# A helical minibinder against a nucleotidyl transferase domain

The target, a nucleotidyl transferase domain-containing protein: MINVIVPMAGRGKRFADVGYQKPKPFIDVLGKPMILKVVDNLFVNGDVSYTFICLSSFFEEYGEEFKSLLVDNGTKFNIVQVDKVTEGAACTVLFAKDIINNDNEMIIANCDQLVLDYNFMNHSINFYREEKADGGILCFLNNHPKWSYVSIDSNLCIMKVVEKQVISNIATVGVYYYRKGKYFVDSAEEMISSNFRVNNEFYVAPAFNNMICRNQKIVPYMINKMVGLGTPEDLEVYKNRAKQ

The starting binder, 66 residues long: MSEEKELLEEFLEAYEYAKENNLSVEEFKQILKKRQKKFKNKPVSENIIQIMLILYNQYRYKKASQ

Co-folded model of the target and the binder:
Amino acid sequence: MINVIVPMAGRGKRFADVGYQKPKPFIDVLGKPMILKVVDNLFVNGDVSYTFICLSSFFEEYGEEFKSLLVDNGTKFNIVQVDKVTEGAACTVLFAKDIINNDNEMIIANCDQLVLDYNFMNHSINFYREEKADGGILCFLNNHPKWSYVSIDSNLCIMKVVEKQVISNIATVGVYYYRKGKYFVDSAEEMISSNFRVNNEFYVAPAFNNMICRNQKIVPYMINKMVGLGTPEDLEVYKNRAKQ
Amino acid sequence: MSEEKELLEEFLEAYEYAKENNLSVEEFKQILKKRQKKFKNKPVSENIIQIMLILYNQYRYKKASQ
Repeated sequence: MINVIVPMAGRGKRFADVGYQKPKPFIDVLGKPMILKVVDNLFVNGDVSYTFICLSSFFEEYGEEFKSLLVDNGTKFNIVQVDKVTEGAACTVLFAKDIINNDNEMIIANCDQLVLDYNFMNHSINFYREEKADGGILCFLNNHPKWSYVSIDSNLCIMKVVEKQVISNIATVGVYYYRKGKYFVDSAEEMISSNFRVNNEFYVAPAFNNMICRNQKIVPYMINKMVGLGTPEDLEVYKNRAKQ
Repeated sequence: MSEEKELLEEFLEAYEYAKENNLSVEEFKQILKKRQKKFKNKPVSENIIQIMLILYNQYRYKKASQ
């Protein structure tokens, strides 16, 4: 049983600012709502459930349409509602604590990106299991300060994770693996109780440092190709490449 | 030819050699470290070595599980 957690309780301001009428998850991406493109991209073999964490206001207006799309897509899902925009994605994921605070494997995945490497979810999960890792981070080569970065020790394990600071050429993709969901809960609650923020937010990636401090084994999984869908500019880049 | 381009060509050749000869990650690391001595920009070459070791470890793992 694997829990895939997709936090989507952000404001979506950048699309709204340029006149999009629909919320980000429902923006058309080459004939399909963005969230369905993302869900299909996050396919996992076997017993998997997808938990979407959304604002109550989004659910009131779009909830029935969203559920219908997921049912028609054959997706096994849960919906968790939050009343207000949270203090960051780590806080948002913790609203699913009753679902994830256990020994089941868990993945936190962004709602607004696509990884294009073939079967990357299943390949990375199998790699983490065979490495006997406590956590895993999908990574790619980059040097732009908008990403989170990791540094690696001599055993090829992650020894440090830094949000939005270029400490290496190994950038994180927003797909985070935990051997047990309770590992995330413990680490995220510790990070929040110590008030560790970046840009005044509690991000998901830095909570891995709390696991590292407990001597838990975190490994990178390198991918070659990913695209962002989180801004109008990102979406246009993706659409232009797809015309090829 | 830039030093970075020459470095990448040397390291990719070593990577293909390691695959062909089924080298361990440690053996591959030693070849990369030896070839690194030709190049002056240590932070750049060290970073590339780290990345290639991660990729080679993934390759060996996938190969062994087939």

The site combines a target helix bearing F127, E130 and E131 with strand residues L141, I152, I170 and P220 to M222, and loop residues such as L156 and N169. Much of it is nonpolar, with acidic side chains at one edge and backbone groups available for hydrogen bonds. The binder meets it with its third helix, from N47 to Y61.

All structures and outcomes here are computed, and none comes from a laboratory measurement. Each mutant is compared with its parent, the best design up to that point. Swaps always refer to the binder.

## Q58L

Binder Q58 lies against target F127, Y221 and M222 and hydrogen-bonds to the M222 backbone. Leucine here is predicted to be harmful, and the mutant has no reliably modelled binding mode. Leucine is similar in size but cannot make the hydrogen bond, which probably helps to locate the helix. The parent stays.

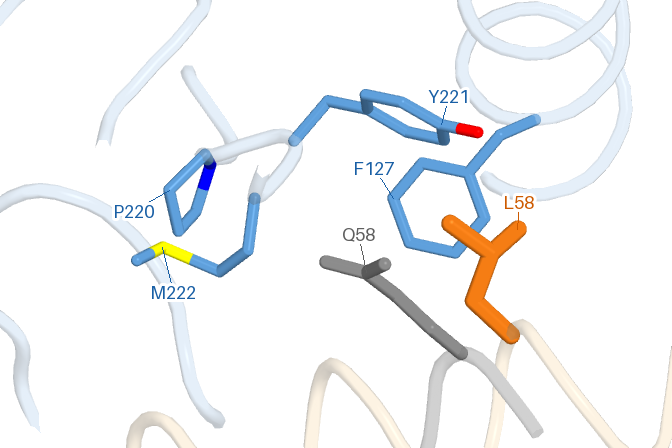
Q58L beside target F127, P220, Y221 and M222, with the old side chain in gray, the new one in orange and target residues in blue. Only one of the repeated predictions is pictured each time, with dashes for its possible hydrogen bonds; a bond that most other predictions lack is treated as absent in the text.

## N47Y

Binder N47 hydrogen-bonds to target N169. Tyrosine in its place is predicted to be harmless but no improvement. The ring rests against N169 without the bond, so one modest contact seems to substitute for another. N47 is kept.

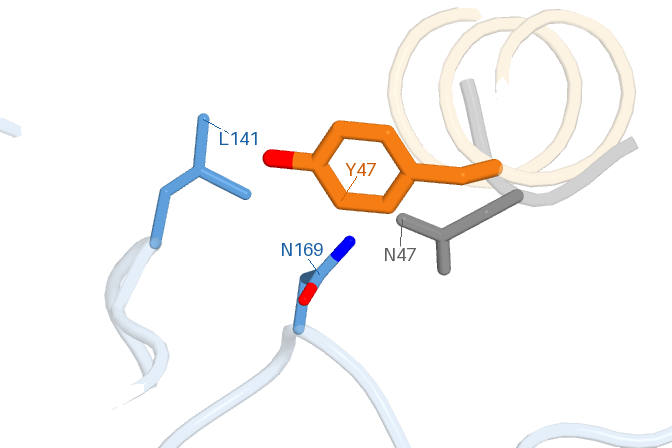
N47Y with target L141 and N169.

## Y61F

Binder Y61 touches target F127 and E130. Removing its hydroxyl leaves predicted stability about the same. Phenylalanine keeps both contacts and also meets target N126, suggesting that the ring does the work. The swap is not carried forward.

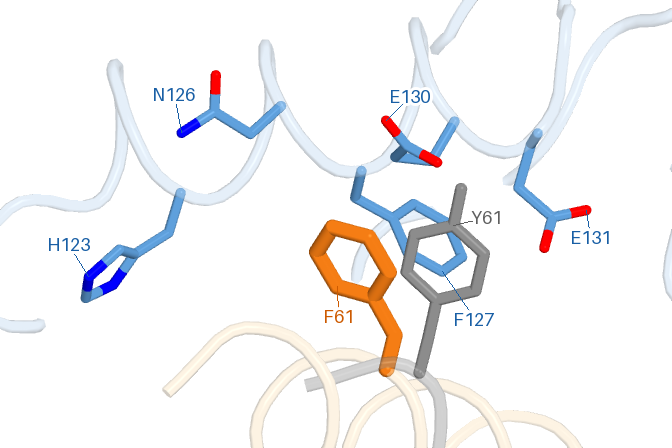
Y61F with target H123, N126, F127, E130 and E131.

## Q50R

Binder Q50 hydrogen-bonds to the backbone of target I152. The swap to arginine is predicted to be neutral. R50 preserves the bond and brushes target D153, while binder I54 picks up target L156. No salt bridge to D153 appears, which may be why the charge earns nothing. The parent is unchanged.

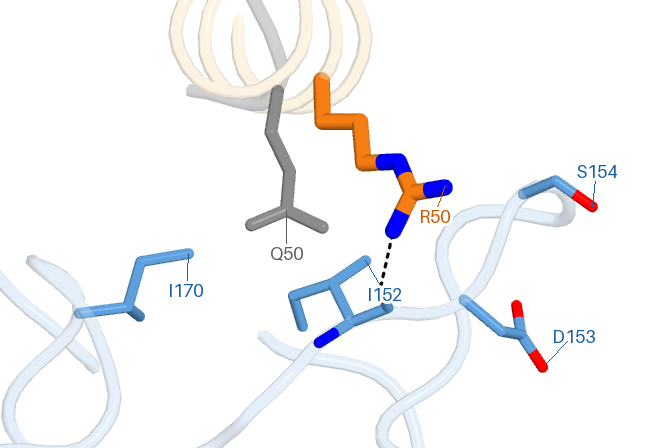
Q50R with target I152, D153, S154 and I170.

## I54L

Binder I54 sits among target I152, P220 and M222. Its isomer leucine is predicted to stabilize the complex. L54 retains these neighbours and adds target L156, although binder I51 loses touch with target I170. Leucine branches farther from the backbone, which likely suits both this hydrophobic hollow and the binder's helix. This mutant becomes the parent.

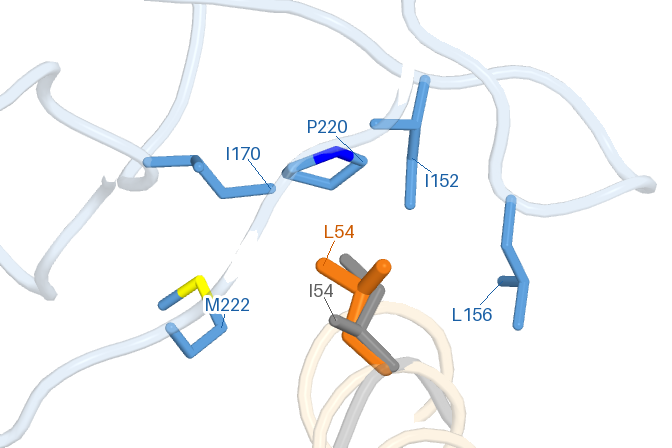
I54L with target I152, L156, I170, P220 and M222.

## L55K and Q58E

Binder L55 touches target M222, while Q58 contacts Y221 and M222 and bonds to the M222 backbone. Together, the swaps are predicted to be severely harmful, and no dependable placement of the binder emerges. Both bring charge to a largely nonpolar surface, where shedding water is costly, and glutamate also lacks glutamine's hydrogen-bond donor. Either or both could be responsible, and neither is kept.

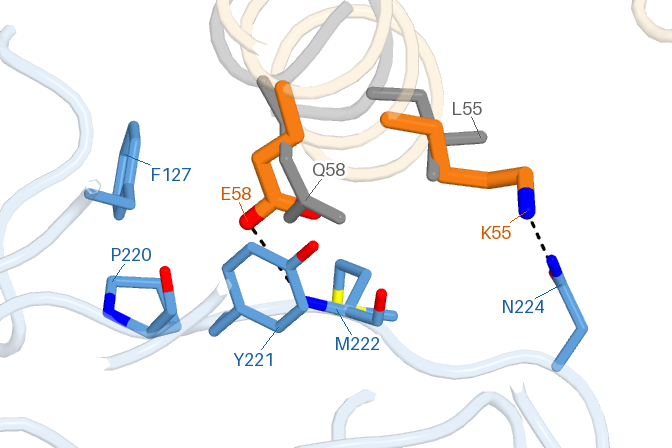
Q58E and L55K with target F127, P220, Y221, M222 and N224.

## N57R

In the current parent, binder N57 hydrogen-bonds to target E131 and touches L156. Arginine is predicted to stabilize the complex greatly. R57 forms a salt bridge with E131, bonds to the L156 backbone and lies against F127, E131 and L156. Elsewhere, binder K29 gains a bond to the backbone of target S154.

Arginine seems well matched to this boundary between nonpolar and acidic surface: its long stem can cover hydrophobic groups while its charged tip donates hydrogen bonds. The mutant is the new parent.

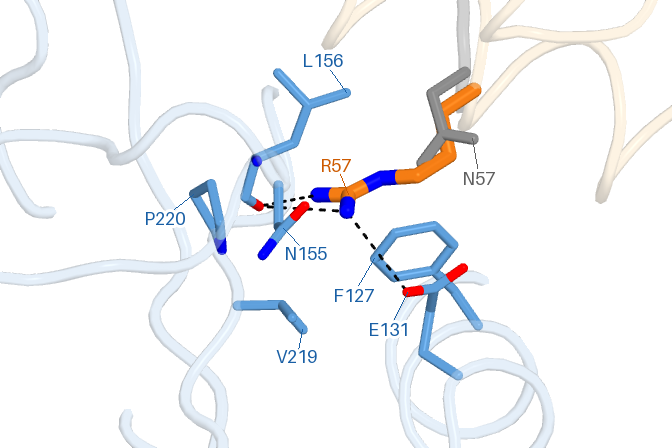
N57R with target F127, E131, N155, L156, V219 and P220.

## L8V

Binder L8, in the first helix, has no lasting contact with the target. Shortening it is predicted to be harmless, with no benefit. Valine also stays clear of the interface, which presumably explains the indifference. L8 remains.

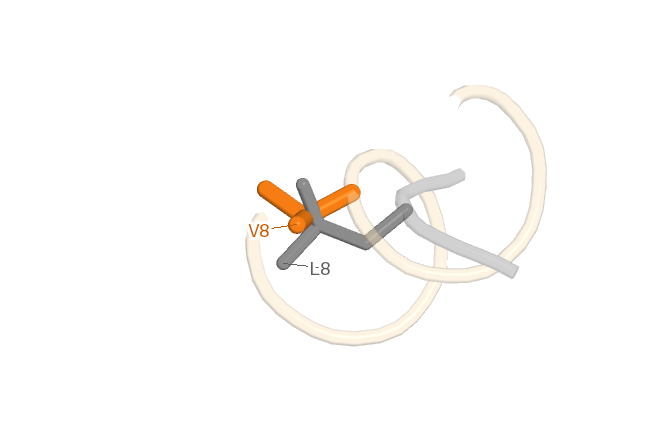
L8V, with no target residue near enough to be drawn.

## I51L

Binder I51 rests against target L141. The prediction for leucine is a destabilized complex. L51 still touches L141, but the hydrogen bonds from binder K29 to target S154 and from binder N47 to target N169 disappear. The altered branching may nudge the helix, though the contacts do not establish a cause. The swap is dropped.

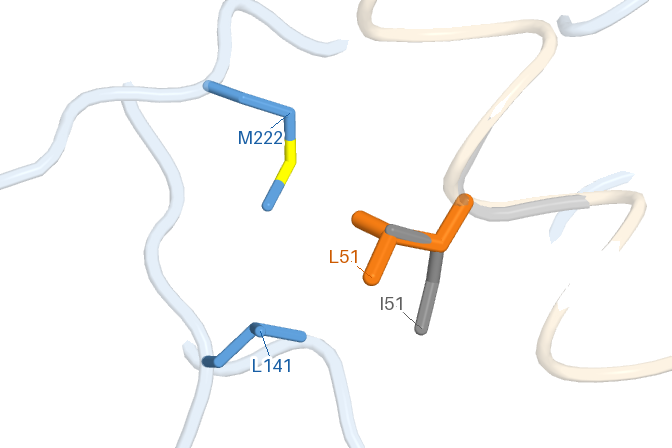
I51L with target L141 and M222.

## L54Y

Binder L54 is surrounded by target I152, L156, P220 and M222. Tyrosine is predicted to destabilize the complex sharply, and the mutant cannot be placed on the target with confidence. A rigid ring with a polar tip is probably too much for a hollow that fits leucine. L54 stays.

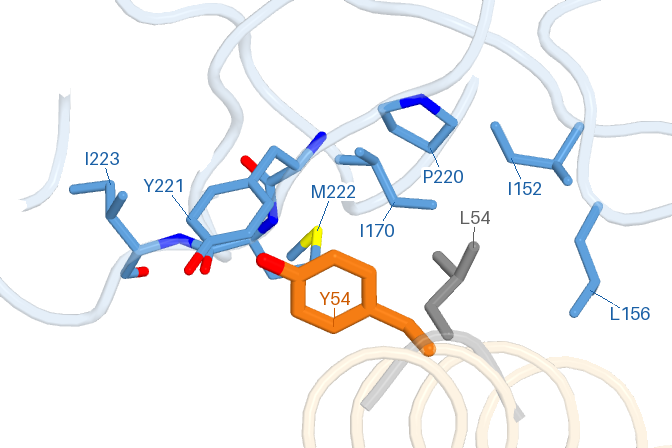
L54Y laid onto the parent's pose, with target I152, L156, I170, P220, Y221, M222 and I223.

## L55F and Y61F

Binder L55 touches target M222. Y61 now lies against target F127, E130 and E131 and hydrogen-bonds to E131. Changing both to phenylalanine is predicted to be helpful. F55 spans target L141 and M222, while F61 meets N126, F127 and E130 and gives up E131. Binder K29 loses its bond to target S154.

Wider nonpolar coverage by F55 is a plausible reason, since Y61F alone was neutral. That comparison used a different parent, however, and L55F is never tried alone, so the credit belongs to the pair. Both swaps are carried forward.

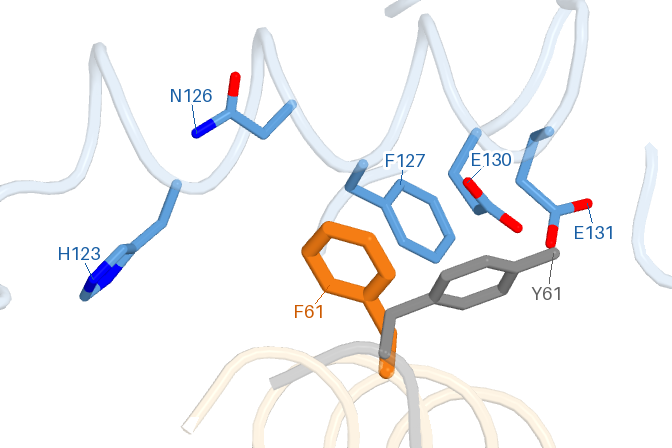
Y61F, one swap of the pair, with target H123, N126, F127, E130 and E131.

## Q58N

Binder Q58 contacts target F127, Y221 and M222 and bonds to the M222 backbone. Shortening it by one methylene is predicted to be harmful. N58 keeps the bond but packs only against Y221. Binder R57 loses its salt bridge to target E131 and gains a bond to the P220 backbone, and binder L54 gains target I170. An amide alone is evidently insufficient: glutamine's reach may also hold its neighbours in place. The parent is retained.

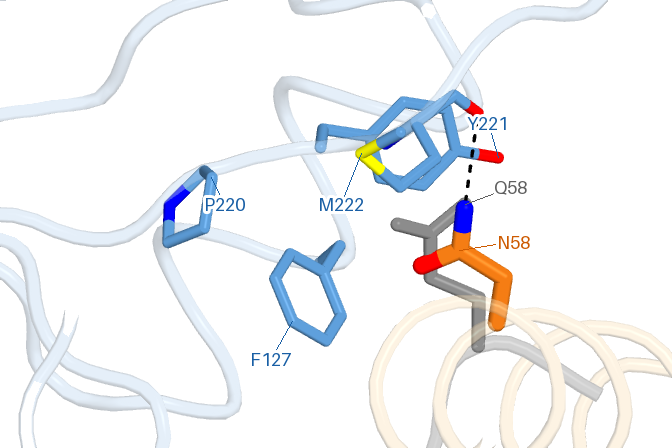
Q58N with target F127, P220, Y221 and M222.

## L53M and R57A

Binder L53 touches target L156. R57 lies against F127 and L156, bonds to the L156 backbone and pairs with E131. This double mutant is predicted to destabilize the complex. M53 still meets L156, whereas A57 only grazes F127 and L156. Losing arginine's polar links is the likelier cause, in line with N57R, but a share for methionine cannot be excluded. Neither swap is kept.

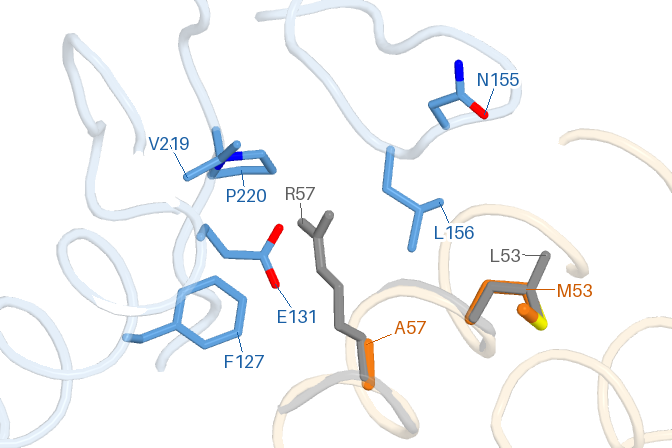
R57A and L53M with target F127, E131, N155, L156, V219 and P220.

## N47Q

Binder N47 makes its hydrogen bond to target N169. Lengthening it to glutamine makes no appreciable predicted difference. Q47 forms the same bond, and together with N47Y this suggests a permissive position at the rim of the site. The parent stays.

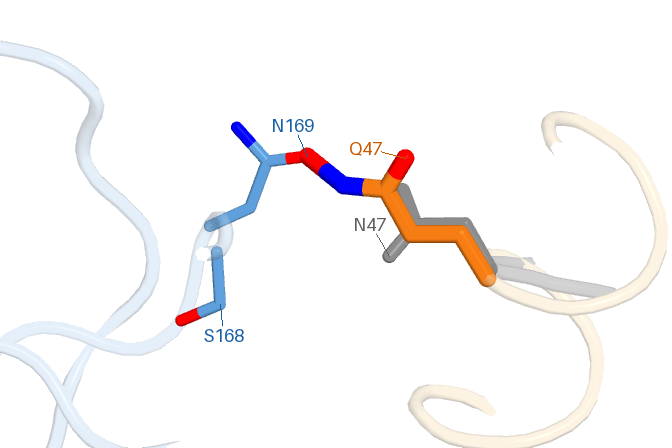
N47Q with target S168 and N169.

## Q58A

Binder Q58 again starts against target F127, Y221 and M222, bonded to the M222 backbone. Trimming it to alanine is predicted to be harmful. A58 touches only Y221 and makes no hydrogen bond. As with Q58N, binder R57 trades its salt bridge for a bond to the target P220 backbone. A new contact between binder K62 and target H123 does not compensate. The position appears to need both length and an amide, and Q58 is kept.

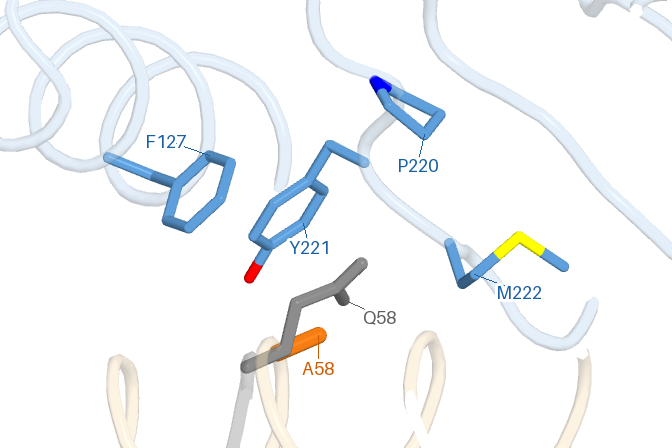
Q58A with target F127, P220, Y221 and M222.

## E46Q

Binder E46 lies in the third helix but makes no persistent target contact. Removing its charge is predicted to be neither helpful nor harmful. Q46 finds no partner either, so charge here seems to matter little. The swap is not adopted.

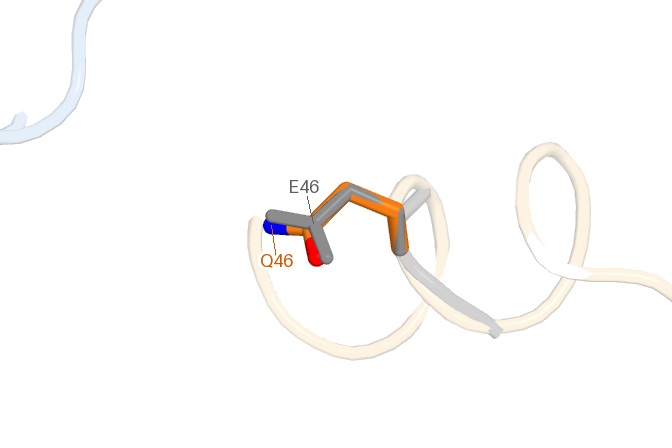
E46Q, with no target residue within drawing range.

## I51S

Binder I51 touches target L141. Small, polar serine is predicted to be harmless, leaving the design about level with its parent. S51 only skims L141 and N169, and binder N47 now leans on target N169 without a hydrogen bond. Packing at position 51 thus seems dispensable, and leucine's earlier penalty may reflect an awkward shape more than the lost N47 bond. I51 remains.

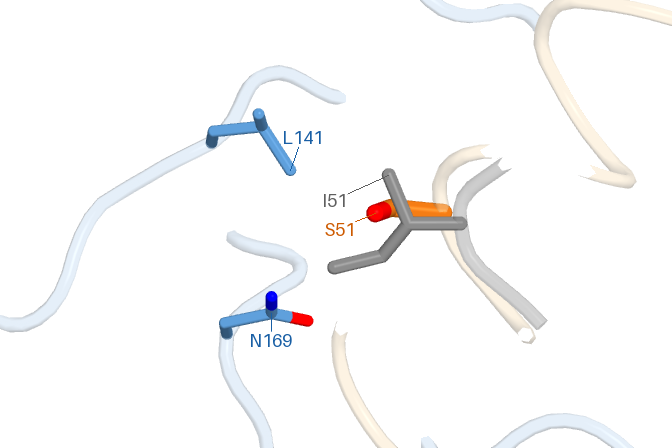
I51S with target L141 and N169.

## Q50R and L54M

Binder Q50 bonds to the backbone of target I152, and L54 nestles among I152, L156, P220 and M222. In combination, the swaps are predicted to destabilize the complex. R50 keeps the bond and adds target D153 and L156, while M54 keeps leucine's neighbours and adds I170.

These wider contacts do not explain the loss. Q50R was neutral in the starting design, which hints at a cost of ordering flexible methionine, but the swaps are not separated in this parent. Both are dropped.

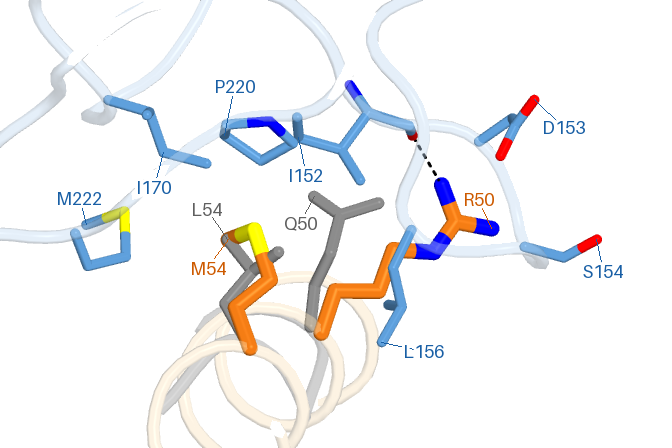
L54M and Q50R with target I152, D153, S154, L156, I170, P220 and M222.

## The resulting design

The best design overall carries I54L, L55F, N57R and Y61F: MSEEKELLEEFLEAYEYAKENNLSVEEFKQILKKRQKKFKNKPVSENIIQIMLLFYRQYRFKKASQ

Its interface is modelled with confidence, and its complex is predicted to be far more stable than that of the starting binder.

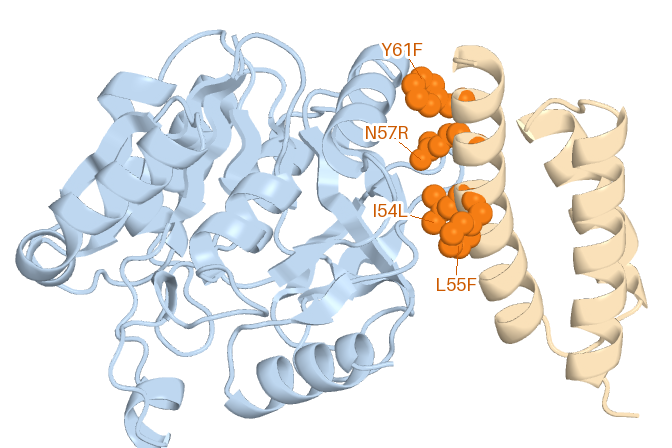
The whole final complex, with the target in pale blue, the binder in pale orange and side chains that differ from the start as orange spheres.

## What this target wants

The predictions favor a helix anchored by binder positions 54, 57 and 58. At 54 they prefer leucine, fitted among target I152, L156, P220 and M222. At 57 they prefer arginine, which covers nonpolar surface while reaching E131 and the L156 backbone. At 58, glutamine outperforms every replacement tried, probably because it combines packing with a bond to the M222 backbone.

Around these anchors, phenylalanines at 55 and 61 are favored as a pair, one over target L141 and M222 and the other beside F127. Position 50 accepts glutamine or arginine as a partner for the I152 backbone, and positions 8, 46 and 47 tolerate the swaps tried. Position 51 accepts isoleucine or serine.

The predictions argue against tyrosine at 54, leucine at 51, a shorter or nonpolar residue at 58, and charges placed together at 55 and 58. With less certainty, they also disfavor methionine at 54 and alanine at 57. Extra contacts alone do not ensure a predicted gain: shape and well-placed polar groups appear to count for more.